# Side-chain preferences at the surface of a Streptomyces VCBS repeat protein

A tryptophan in a loop near the C-terminus is the most distinctive residue of the site studied here. The target was a VCBS repeat-containing protein from Streptomyces, possibly a single domain of it, and the binder was a 68-residue minibinder.

Target sequence: MSHRGDWTGDGREDLVARVGEQLRVYSGGLDGIPKSPVTVGTVAADAQVVGAGDVTGDGRPDLVVAAENKLWLYENDTAAAGKPAVKPRKEIGNGGWAPMTVTGPGDVTGDGRPDLLVRDTRDGVLYLYRGQSGGTFGARTEYGRNYTTANRPLIAGAGDADRDGKADMWTTTGDGALRFYEGEATGSDFTDGPSTQVSGSGWNTVTALG

Starting binder: MNLKLENSVLMEIKKEAAKALIEEYKSQIEFYEKDGMKAYVMQVGNGVVEFLQDPEGAWLLRLSRAEN

Co-folded model of the target and the binder:
């Protein structure tokens, strides 16, 4: 459902970014325009940082990070005295994560736990990893095909998955366009559903920054 | 519902890419500035593209769904 992460628990959307090796939290303002950043931690410069929602079940959104060929949980710790913070990271995926493009679409299975959609760049398949208790994820299953980096250089979840298994997805295309796919019925590839395209070829430059 | 927004993470992008995309789509972009943050915002159906520049000059990209 349409909403935004509330990292600080203040009832407004907060945003998180990796800027260089810094994790920055931008406390929400009116209409989601963030205020000054707070650095809450560090990650490797090539880390993929994903707002995974409340994967631990504690009522606050958490971060999932693919880095160092592993998957990591950065649990939200702002319950301490009114400022953005994360707990020491926890390894939740042992290895094999370097070729993966990780997205956090929310709860696509309807079980109340956020899930991951993860492209394996070696076969171009988008896999579902179901959320489990304690902020871990189960064995992957195939979700969609034809997600090669040539076909879809960039993919990103919109983070507002419907509880009936529909998730929104953004992709770039090999010719440099950007498409927004609105959710589809459970069990369908996003690309089979309705979409809106931003025409042009300039989006190739974003994938080079990744 | 605090629980449902899961993709609040911004992607860092190069300044040159952000500026080129902003120029390409300038007729569709609305500009906002508050507290040192600049936002260049474009609607894409029910989706939203935001190019942001933070107070320290970093360029960020947010891809999201418009709230209902």
């Amino acid at each position: 459902m349409s909403h935004r992460g509330d990292w600080t628990g203040d009832g407004r959307e907060d945003l998180v970014a990796r800027v260089g090796e810094q994790l920055r939290v931008y406390s929400g303002g009116l209409d989601g325009i963030p205020k000054s950043p707070v650095t809450v931690g560090t990650v490797a410069a090539d880390a993929q940082v994903v707002g995974a929602g409340d994967v631990t079940g504690d009522g606050r959104p958490d971060l999932v990070v693919a880095a160092e060929n592993k998957l990591w949980l950065y649990e939200n710790d702002t319950a301490a005295a009114g400022k953005p913070a994360v707990k020491p990271r926890k390894e939740i995926g042992n290895g094999g994560w370097a070729p993966m493009t990780v997205t956090g679409p929310g709860d696509v299975t309807g079980d109340g736990r956020p899930d991951l959609l993860v492209r394996d760049t070696r076969d171009g398949v988008l896999y579902l990893y179901r959320g489990q208790s304690g902020g871990t994820f189960g064995a992957r299953t195939e979700y969609g095909r034809n997600y090669t980096t040539a076909n879809r250089p960039l993919i990103a979840g919109a983070g507002d998955a419907d509880r009936d298994g529909k998730a929104d997805m953004w992709t770039t295309t090999g010719d440099g366009a950007l498409r927004f796919y609105e959710g589809e019925a459970t069990g369908s590839d996003f690309t089979d559903g309705p979409s809106t395209q931003v025409s042009g070829s300039g989006w190739n430059t974003v994938t080079a920054l990744g | 519902m605090n629980l449902k927004l899961e993709n609040s993470v911004l992607m860092e992008i190069k300044k040159e890419a952000a500026k080129a995309l902003i120029e390409e789509y300038k007729s569709q972009i609305e500009f906002y500035e508050k507290d040192g943050m600049k936002a260049y915002v474009m609607q894409v159906g029910n989706g939203v593209v935001e190019f942001l520049q933070d107070p320290e000059g970093a360029w960020l990209l947010r891809l999201s769904r418009a709230e209902n």

All structures and outcomes were computed, and none was tested experimentally. Each variant was built on the best design so far, called the template, and replaced it only if it ranked higher. Below, binder residues are spelled out, while three-letter names such as Trp203 denote the target.

## The acidic patch and the N-terminal segment

The first variant combined glutamate 12 to phenylalanine, isoleucine 13 to tyrosine, glutamate 24 to arginine and arginine 65 to glutamate. The prediction placed it far below the template. Arginine 65 had formed salt bridges with Asp160, Asp168 and Glu182, whereas glutamate brought a like charge close to Asp168. Repulsion was a plausible cause, although position 12 also lost its hydrogen bond to Gly20 and the pose shifted.

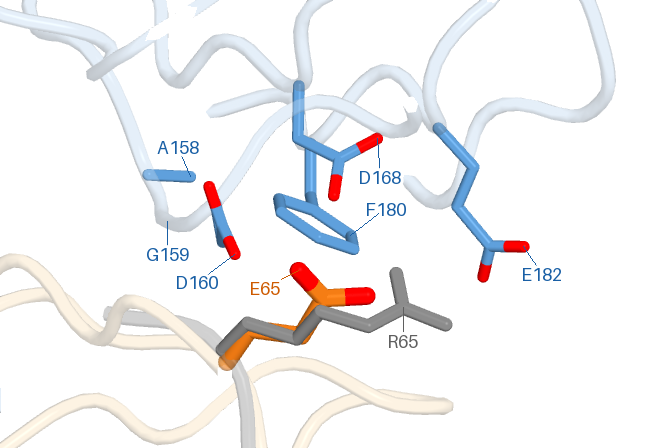
Arginine 65 to glutamate near Asp160, Asp168 and Glu182, with the old side chain gray, the new one orange and target residues blue. Dashes in these pictures mark polar contacts in a single prediction; the text follows the consensus of the predictions, so the two can differ.

Incorporating aspartate 35 to serine and glycine 45 to leucine was predicted to reduce affinity sharply. Both original loop residues had only grazed the target, and the variant could not be placed on it reliably. Glycine allows backbone angles that leucine disfavors, so the binder's own loop may have suffered.

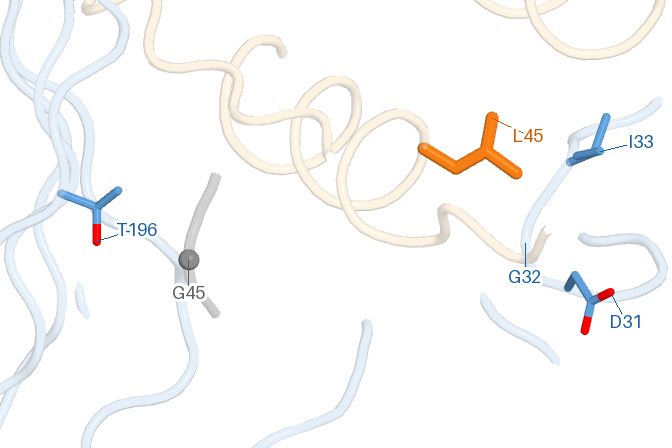
Glycine 45 to leucine, laid onto the earlier pose, with Ile33 and Thr196 drawn.

Asparagine 2 to arginine, leucine 10 to lysine, isoleucine 13 to glutamine and aspartate 54 to asparagine together came out far worse in the model. Leucine 10 had rested on Leu15 and Ala17, a nonpolar surface ill suited to lysine. Aspartate 54 had paired with Arg24 and hydrogen-bonded to Tyr26. Neither replacement held a contact in the shifted pose, and arginine 2 merely brushed Glu13.

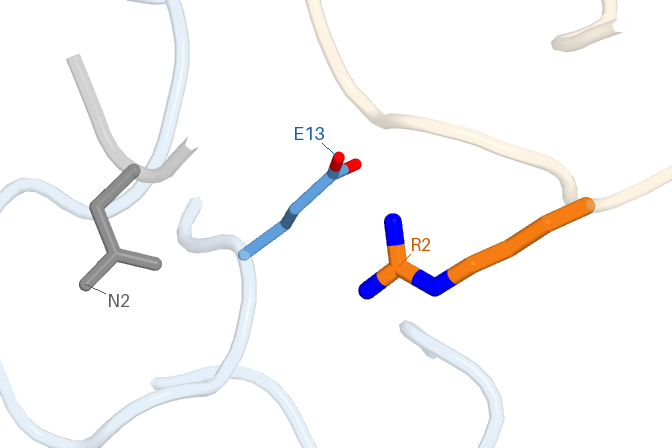
Asparagine 2 to arginine near Glu13, with the old binder laid onto the new pose.

A variant carrying methionine 1 to histidine, lysine 14 to isoleucine, leucine 21 to tyrosine and serine 64 to tryptophan was ranked below the template. Tyrosine 21 kept the contacts with Gly202 and Trp203, adding a hydrogen bond to the former and reaching Val206. The other three positions made little or no contact. The pose shifted, however, and binder residues 7 and 8 lost backbone bonds to Gly157 and Val16, so local gains did not amount to a better design.

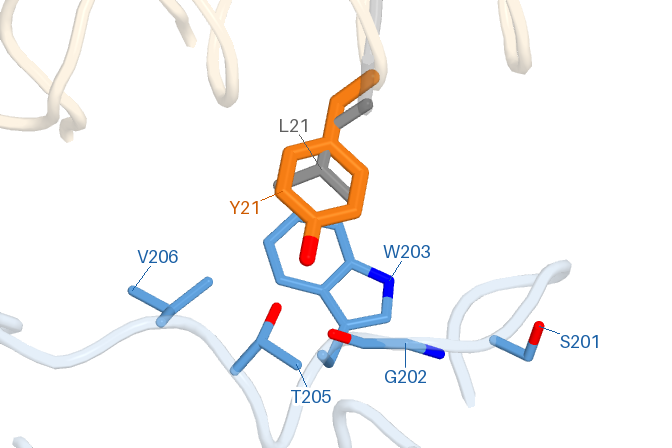
Leucine 21 to tyrosine beside Gly202, Trp203 and Val206.

Introducing glutamate 6 to aspartate, serine 8 to methionine, glutamate 12 to proline and glutamate 56 to lysine left predicted affinity about the same. Hydrogen bonds to Gly159, Val16 and Gly20 disappeared, and a like-charge approach replaced the salt bridge from position 56 to Arg24. These polar contacts therefore seemed dispensable, unless new packing on Arg18 and Pro37 compensated.

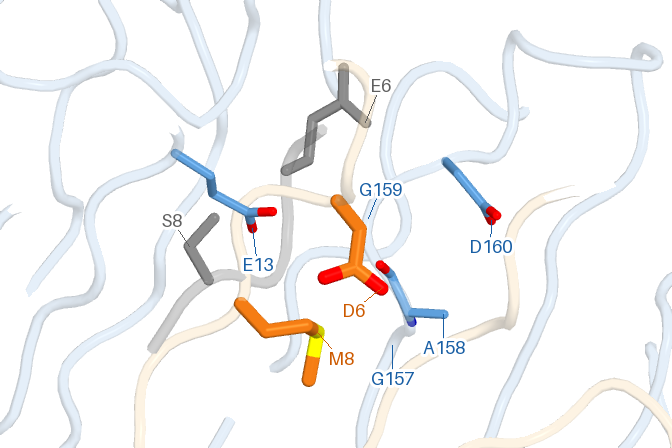
Glutamate 6 to aspartate and serine 8 to methionine near Glu13 and Gly159, with the old binder laid onto the new pose.

## The Ser201 loop and the central strands

Glutamate 6 to arginine, methionine 11 to phenylalanine, glutamate 24 to lysine and methionine 42 to leucine jointly gave a better prediction, and this variant became the template. Phenylalanine 11 lay against Leu154 and Ala208, where methionine had scarcely reached the first. Lysine 24 hydrogen-bonded to Ser201, and leucine 42 met Trp203. Arginine 6 gave up a backbone bond to Gly159, while in the shifted pose asparagine 7 bonded to Asp168. Fuller nonpolar packing may have helped, but no swap could be credited alone.

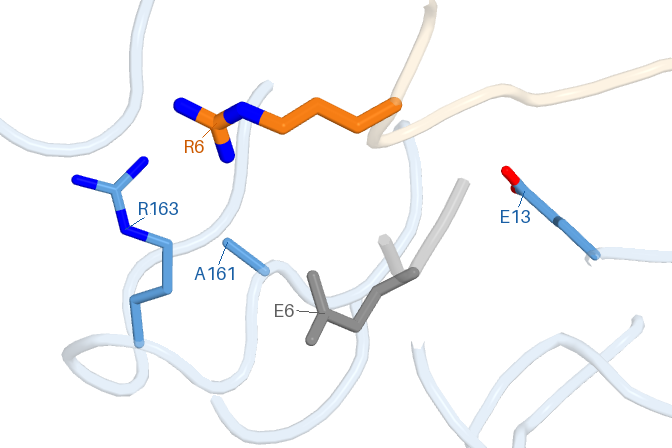
Glutamate 6 to arginine near Glu13 and Arg163, with the old binder laid onto the new pose.

The model put leucine 60 to isoleucine with leucine 63 to alanine far below this new template. The two positions still touched Tyr26 and Trp170, respectively, so their contacts did not explain the drop. Alanine offers less nonpolar surface and isoleucine branches nearer the backbone, either of which might have loosened the fit.

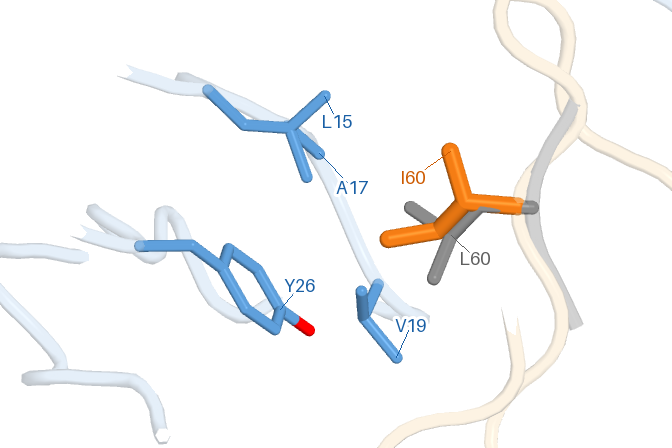
Leucine 60 to isoleucine among Leu15, Ala17, Val19 and Tyr26.

Combining phenylalanine 51 to tryptophan with leucine 63 to isoleucine was also expected to weaken binding greatly. Position 51 stayed on Trp203, and isoleucine 63 reached Leu178 as well as Trp170. Elsewhere, leucine 10 left Tyr26. With hydrophobic character preserved at both swapped positions, shape was the likelier problem.

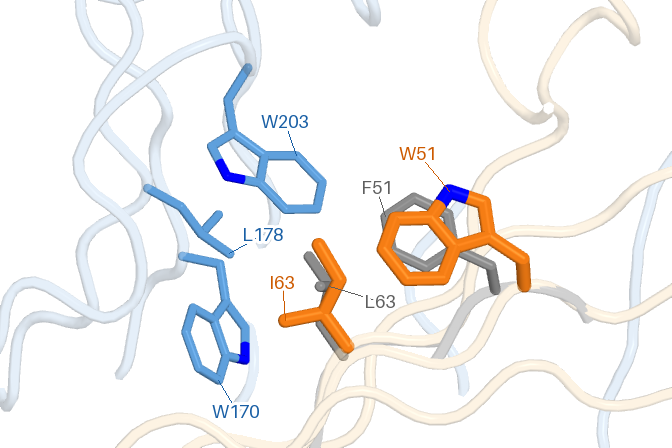
Leucine 63 to isoleucine and phenylalanine 51 to tryptophan beside Trp170, Leu178 and Trp203.

Tyrosine 32 to glutamine, paired with leucine 60 to tyrosine, fared far worse than the template in the prediction. Glutamine lost the ring's contact with Ile33. Tyrosine 60 lay on Ala17 and Val19 instead of Tyr26, and the pose moved. Both replacements of leucine 60 had now accompanied large losses, suggesting a closely fitted site, though neither was tested alone.

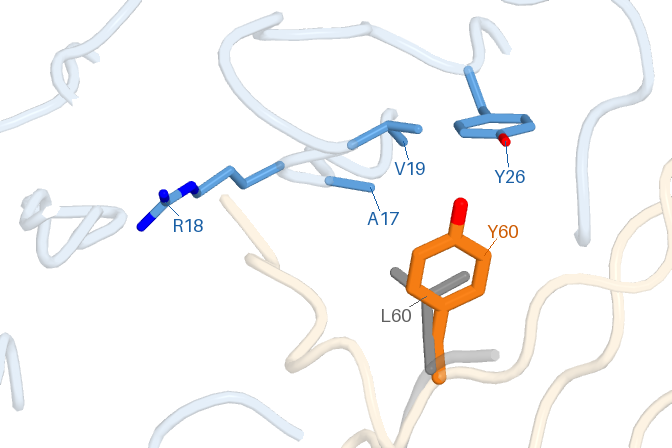
Leucine 60 to tyrosine near Ala17, Val19 and Tyr26.

The computed ranking of alanine 58 to leucine with leucine 61 to alanine fell far below the template. Leucine 58 pressed more fully on Val19, while position 61 lost a faint contact with Val206. Such small changes hardly accounted for the result, and disturbed packing within the binder was one possibility.

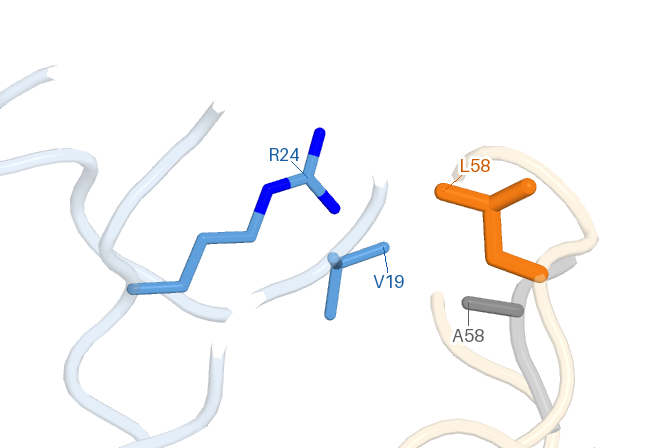
Alanine 58 to leucine beside Val19 and Arg24.

## The Ile33 loop and the Trp170 surface

Incorporating lysine 34 to tyrosine and glycine 47 to leucine was predicted to raise affinity, and both swaps passed into the template. Lysine had only skimmed Asp31 and Ile33, whereas tyrosine covered Gly29, Leu30 and Ile33. Leucine 47 settled on Trp170, Phe180 and Thr196, a largely aromatic surface that glycine had no side chain to cover. Both swaps plausibly buried more nonpolar area, though their shares could not be separated.

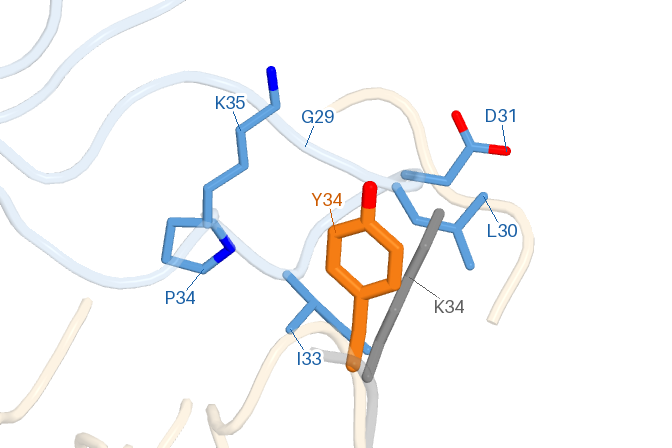
Lysine 34 to tyrosine against Gly29, Leu30 and Ile33.

Serine 8 to asparagine, valine 9 to isoleucine, lysine 14 to phenylalanine and methionine 37 to leucine came out worse in the model. Asparagine 8 gained a hydrogen bond to Glu13, and isoleucine 9 additionally reached Gly210. However, position 14 left Leu209, and leucine 37 touched only Ile33, where methionine had spanned Tyr26, Pro34, Lys35 and Ser36. The longer, more flexible methionine probably suited that stretch better.

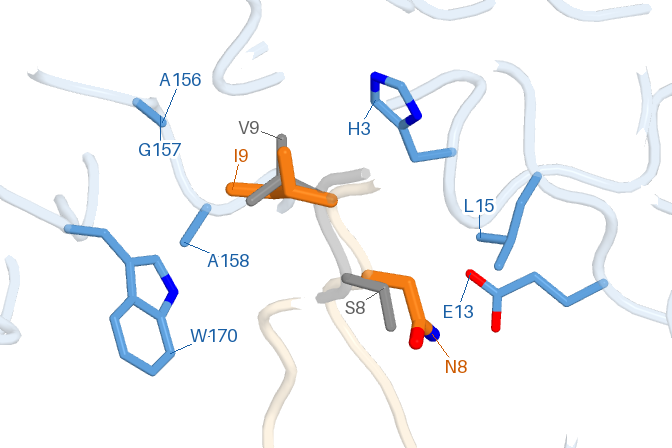
Valine 9 to isoleucine and serine 8 to asparagine near Glu13, Leu15, Ala156 and Ala158.

The prediction placed tyrosine 25 to glutamate with leucine 47 to proline level with the template, which was retained. Glutamate kept the hydrogen bond to Ser199 but lost those to Ser201. Proline preserved the contacts with Trp170, Phe180 and Thr196 and added Val198, suggesting that this surface accepted more than one nonpolar shape.

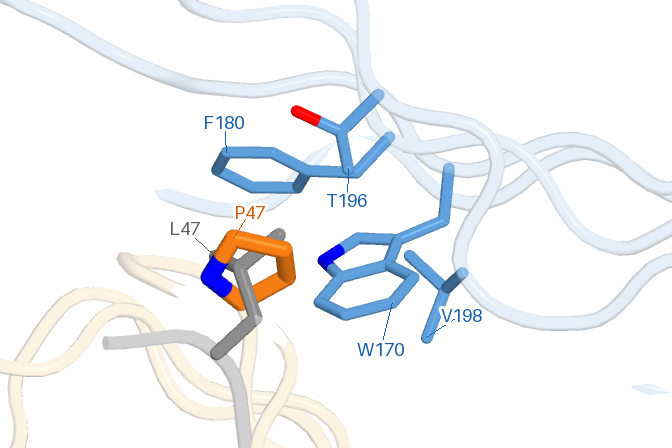
Leucine 47 to proline beside Trp170, Phe180, Thr196 and Val198.

Introducing asparagine 7 to histidine, glutamate 12 to valine, phenylalanine 51 to tyrosine and serine 64 to leucine lowered predicted affinity steeply. Histidine 7 lost the bond to Asp168. Valine 12 kept its backbone pairing with Leu209 but left Val19 and Gly20, and position 64 remained marginal. Tyrosine 51 still met Trp203, although its hydroxyl may have been unwelcome in nonpolar surroundings.

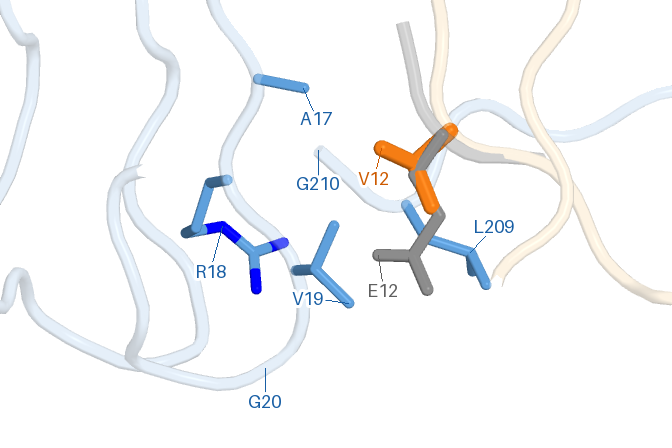
Glutamate 12 to valine near Val19, Gly20 and Leu209.

Tyrosine 34 to methionine with arginine 62 to proline was computed to be far worse. Methionine touched only Asp31, abandoning the patch that tyrosine had covered, and position 62 lost Leu15. Proline lacks the amide hydrogen used in strand pairing, so it may have distorted the binder's last strand and contributed to the shift in pose.

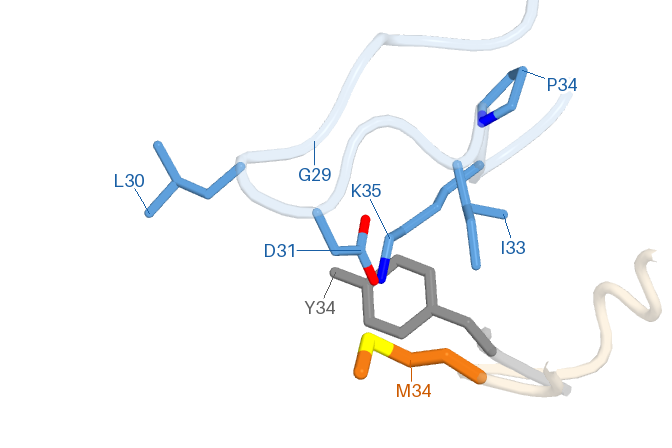
Tyrosine 34 to methionine near Leu30, Asp31 and Ile33.

## Around Pro34, Trp203 and Arg24

Asparagine 2 to glutamine with leucine 52 to glutamate ranked below the template in the model. Position 2 lost only a glancing contact with Asp31. Leucine 52 had rested on Pro34, which glutamate scarcely reached, so exchanging a nonpolar contact for a charge seemed the likelier cause.

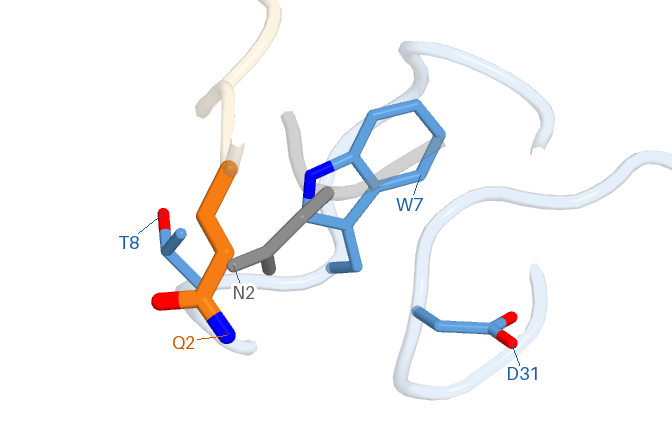
Asparagine 2 to glutamine, with Trp7, Thr8 and Asp31 drawn.

Combining methionine 1 to isoleucine, leucine 21 to methionine, leucine 42 to isoleucine and phenylalanine 51 to tyrosine was predicted to cut affinity severely. Position 1 left Gly32 and Ile33, position 21 kept Trp203 but lost Gly202, and position 42 lost its faint touch on Trp203. Tyrosine 51 again stayed on that ring. Every variant that enlarged phenylalanine 51 had fared far worse, though always alongside other swaps.

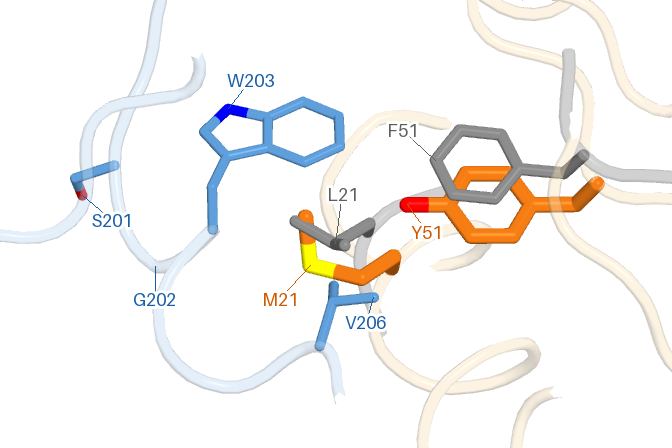
Leucine 21 to methionine and phenylalanine 51 to tyrosine beside Gly202 and Trp203.

Leucine 42 to methionine with glutamate 56 to glutamine gave a prediction equivalent to the template's. Position 42 remained peripheral to Trp203, and glutamine 56 replaced the salt bridge to Arg24 with a hydrogen bond. As with the earlier lysine, the negative charge here appeared unnecessary, perhaps because aspartate 54 also served Arg24.

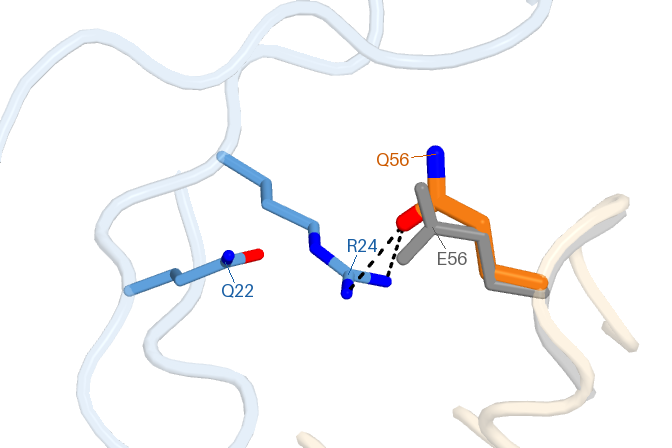
Glutamate 56 to glutamine beside Gln22 and Arg24.

## What the target asks of a binder

The best design had a confidently modelled interface and ranked far above the start. It carried six swaps: glutamate 6 to arginine, methionine 11 to phenylalanine, glutamate 24 to lysine, lysine 34 to tyrosine, methionine 42 to leucine and glycine 47 to leucine.

Final binder: MNLKLRNSVLFEIKKEAAKALIEKYKSQIEFYEYDGMKAYVLQVGNLVVEFLQDPEGAWLLRLSRAEN

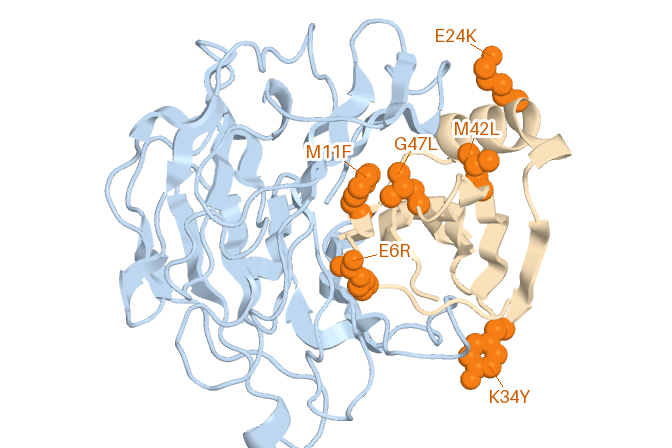
The final complex, with the target pale blue, the binder pale orange and side chains differing from the start as orange spheres.

Because swaps always came in groups, preferences at single positions remained inferences. The predictions favored a broad nonpolar face, with phenylalanine 51 and leucines 21 and 61 on Trp203, leucine 63 and a nonpolar residue at 47 on Trp170, and leucines 10 and 60 around Tyr26. At the edges, they favored phenylalanine 11 on Leu154 and Ala208, tyrosines 32 and 34 on Ile33, and methionine 37 and leucine 52 on Pro34. The preferred polar partners were arginine 65 for Asp168 and Glu182, aspartate 54 for Arg24, asparagine 7 for Asp168 and lysine 24 for Ser201. Positions 25, 42 and 56 appeared more tolerant.

The predictions disfavored a negative charge facing the acidic patch, charged residues at 10 or 52, bulk at glycine 45 and proline at 62. They also weighed against reshaping positions 51, 60 and 63, even with similarly hydrophobic side chains that kept touching the target.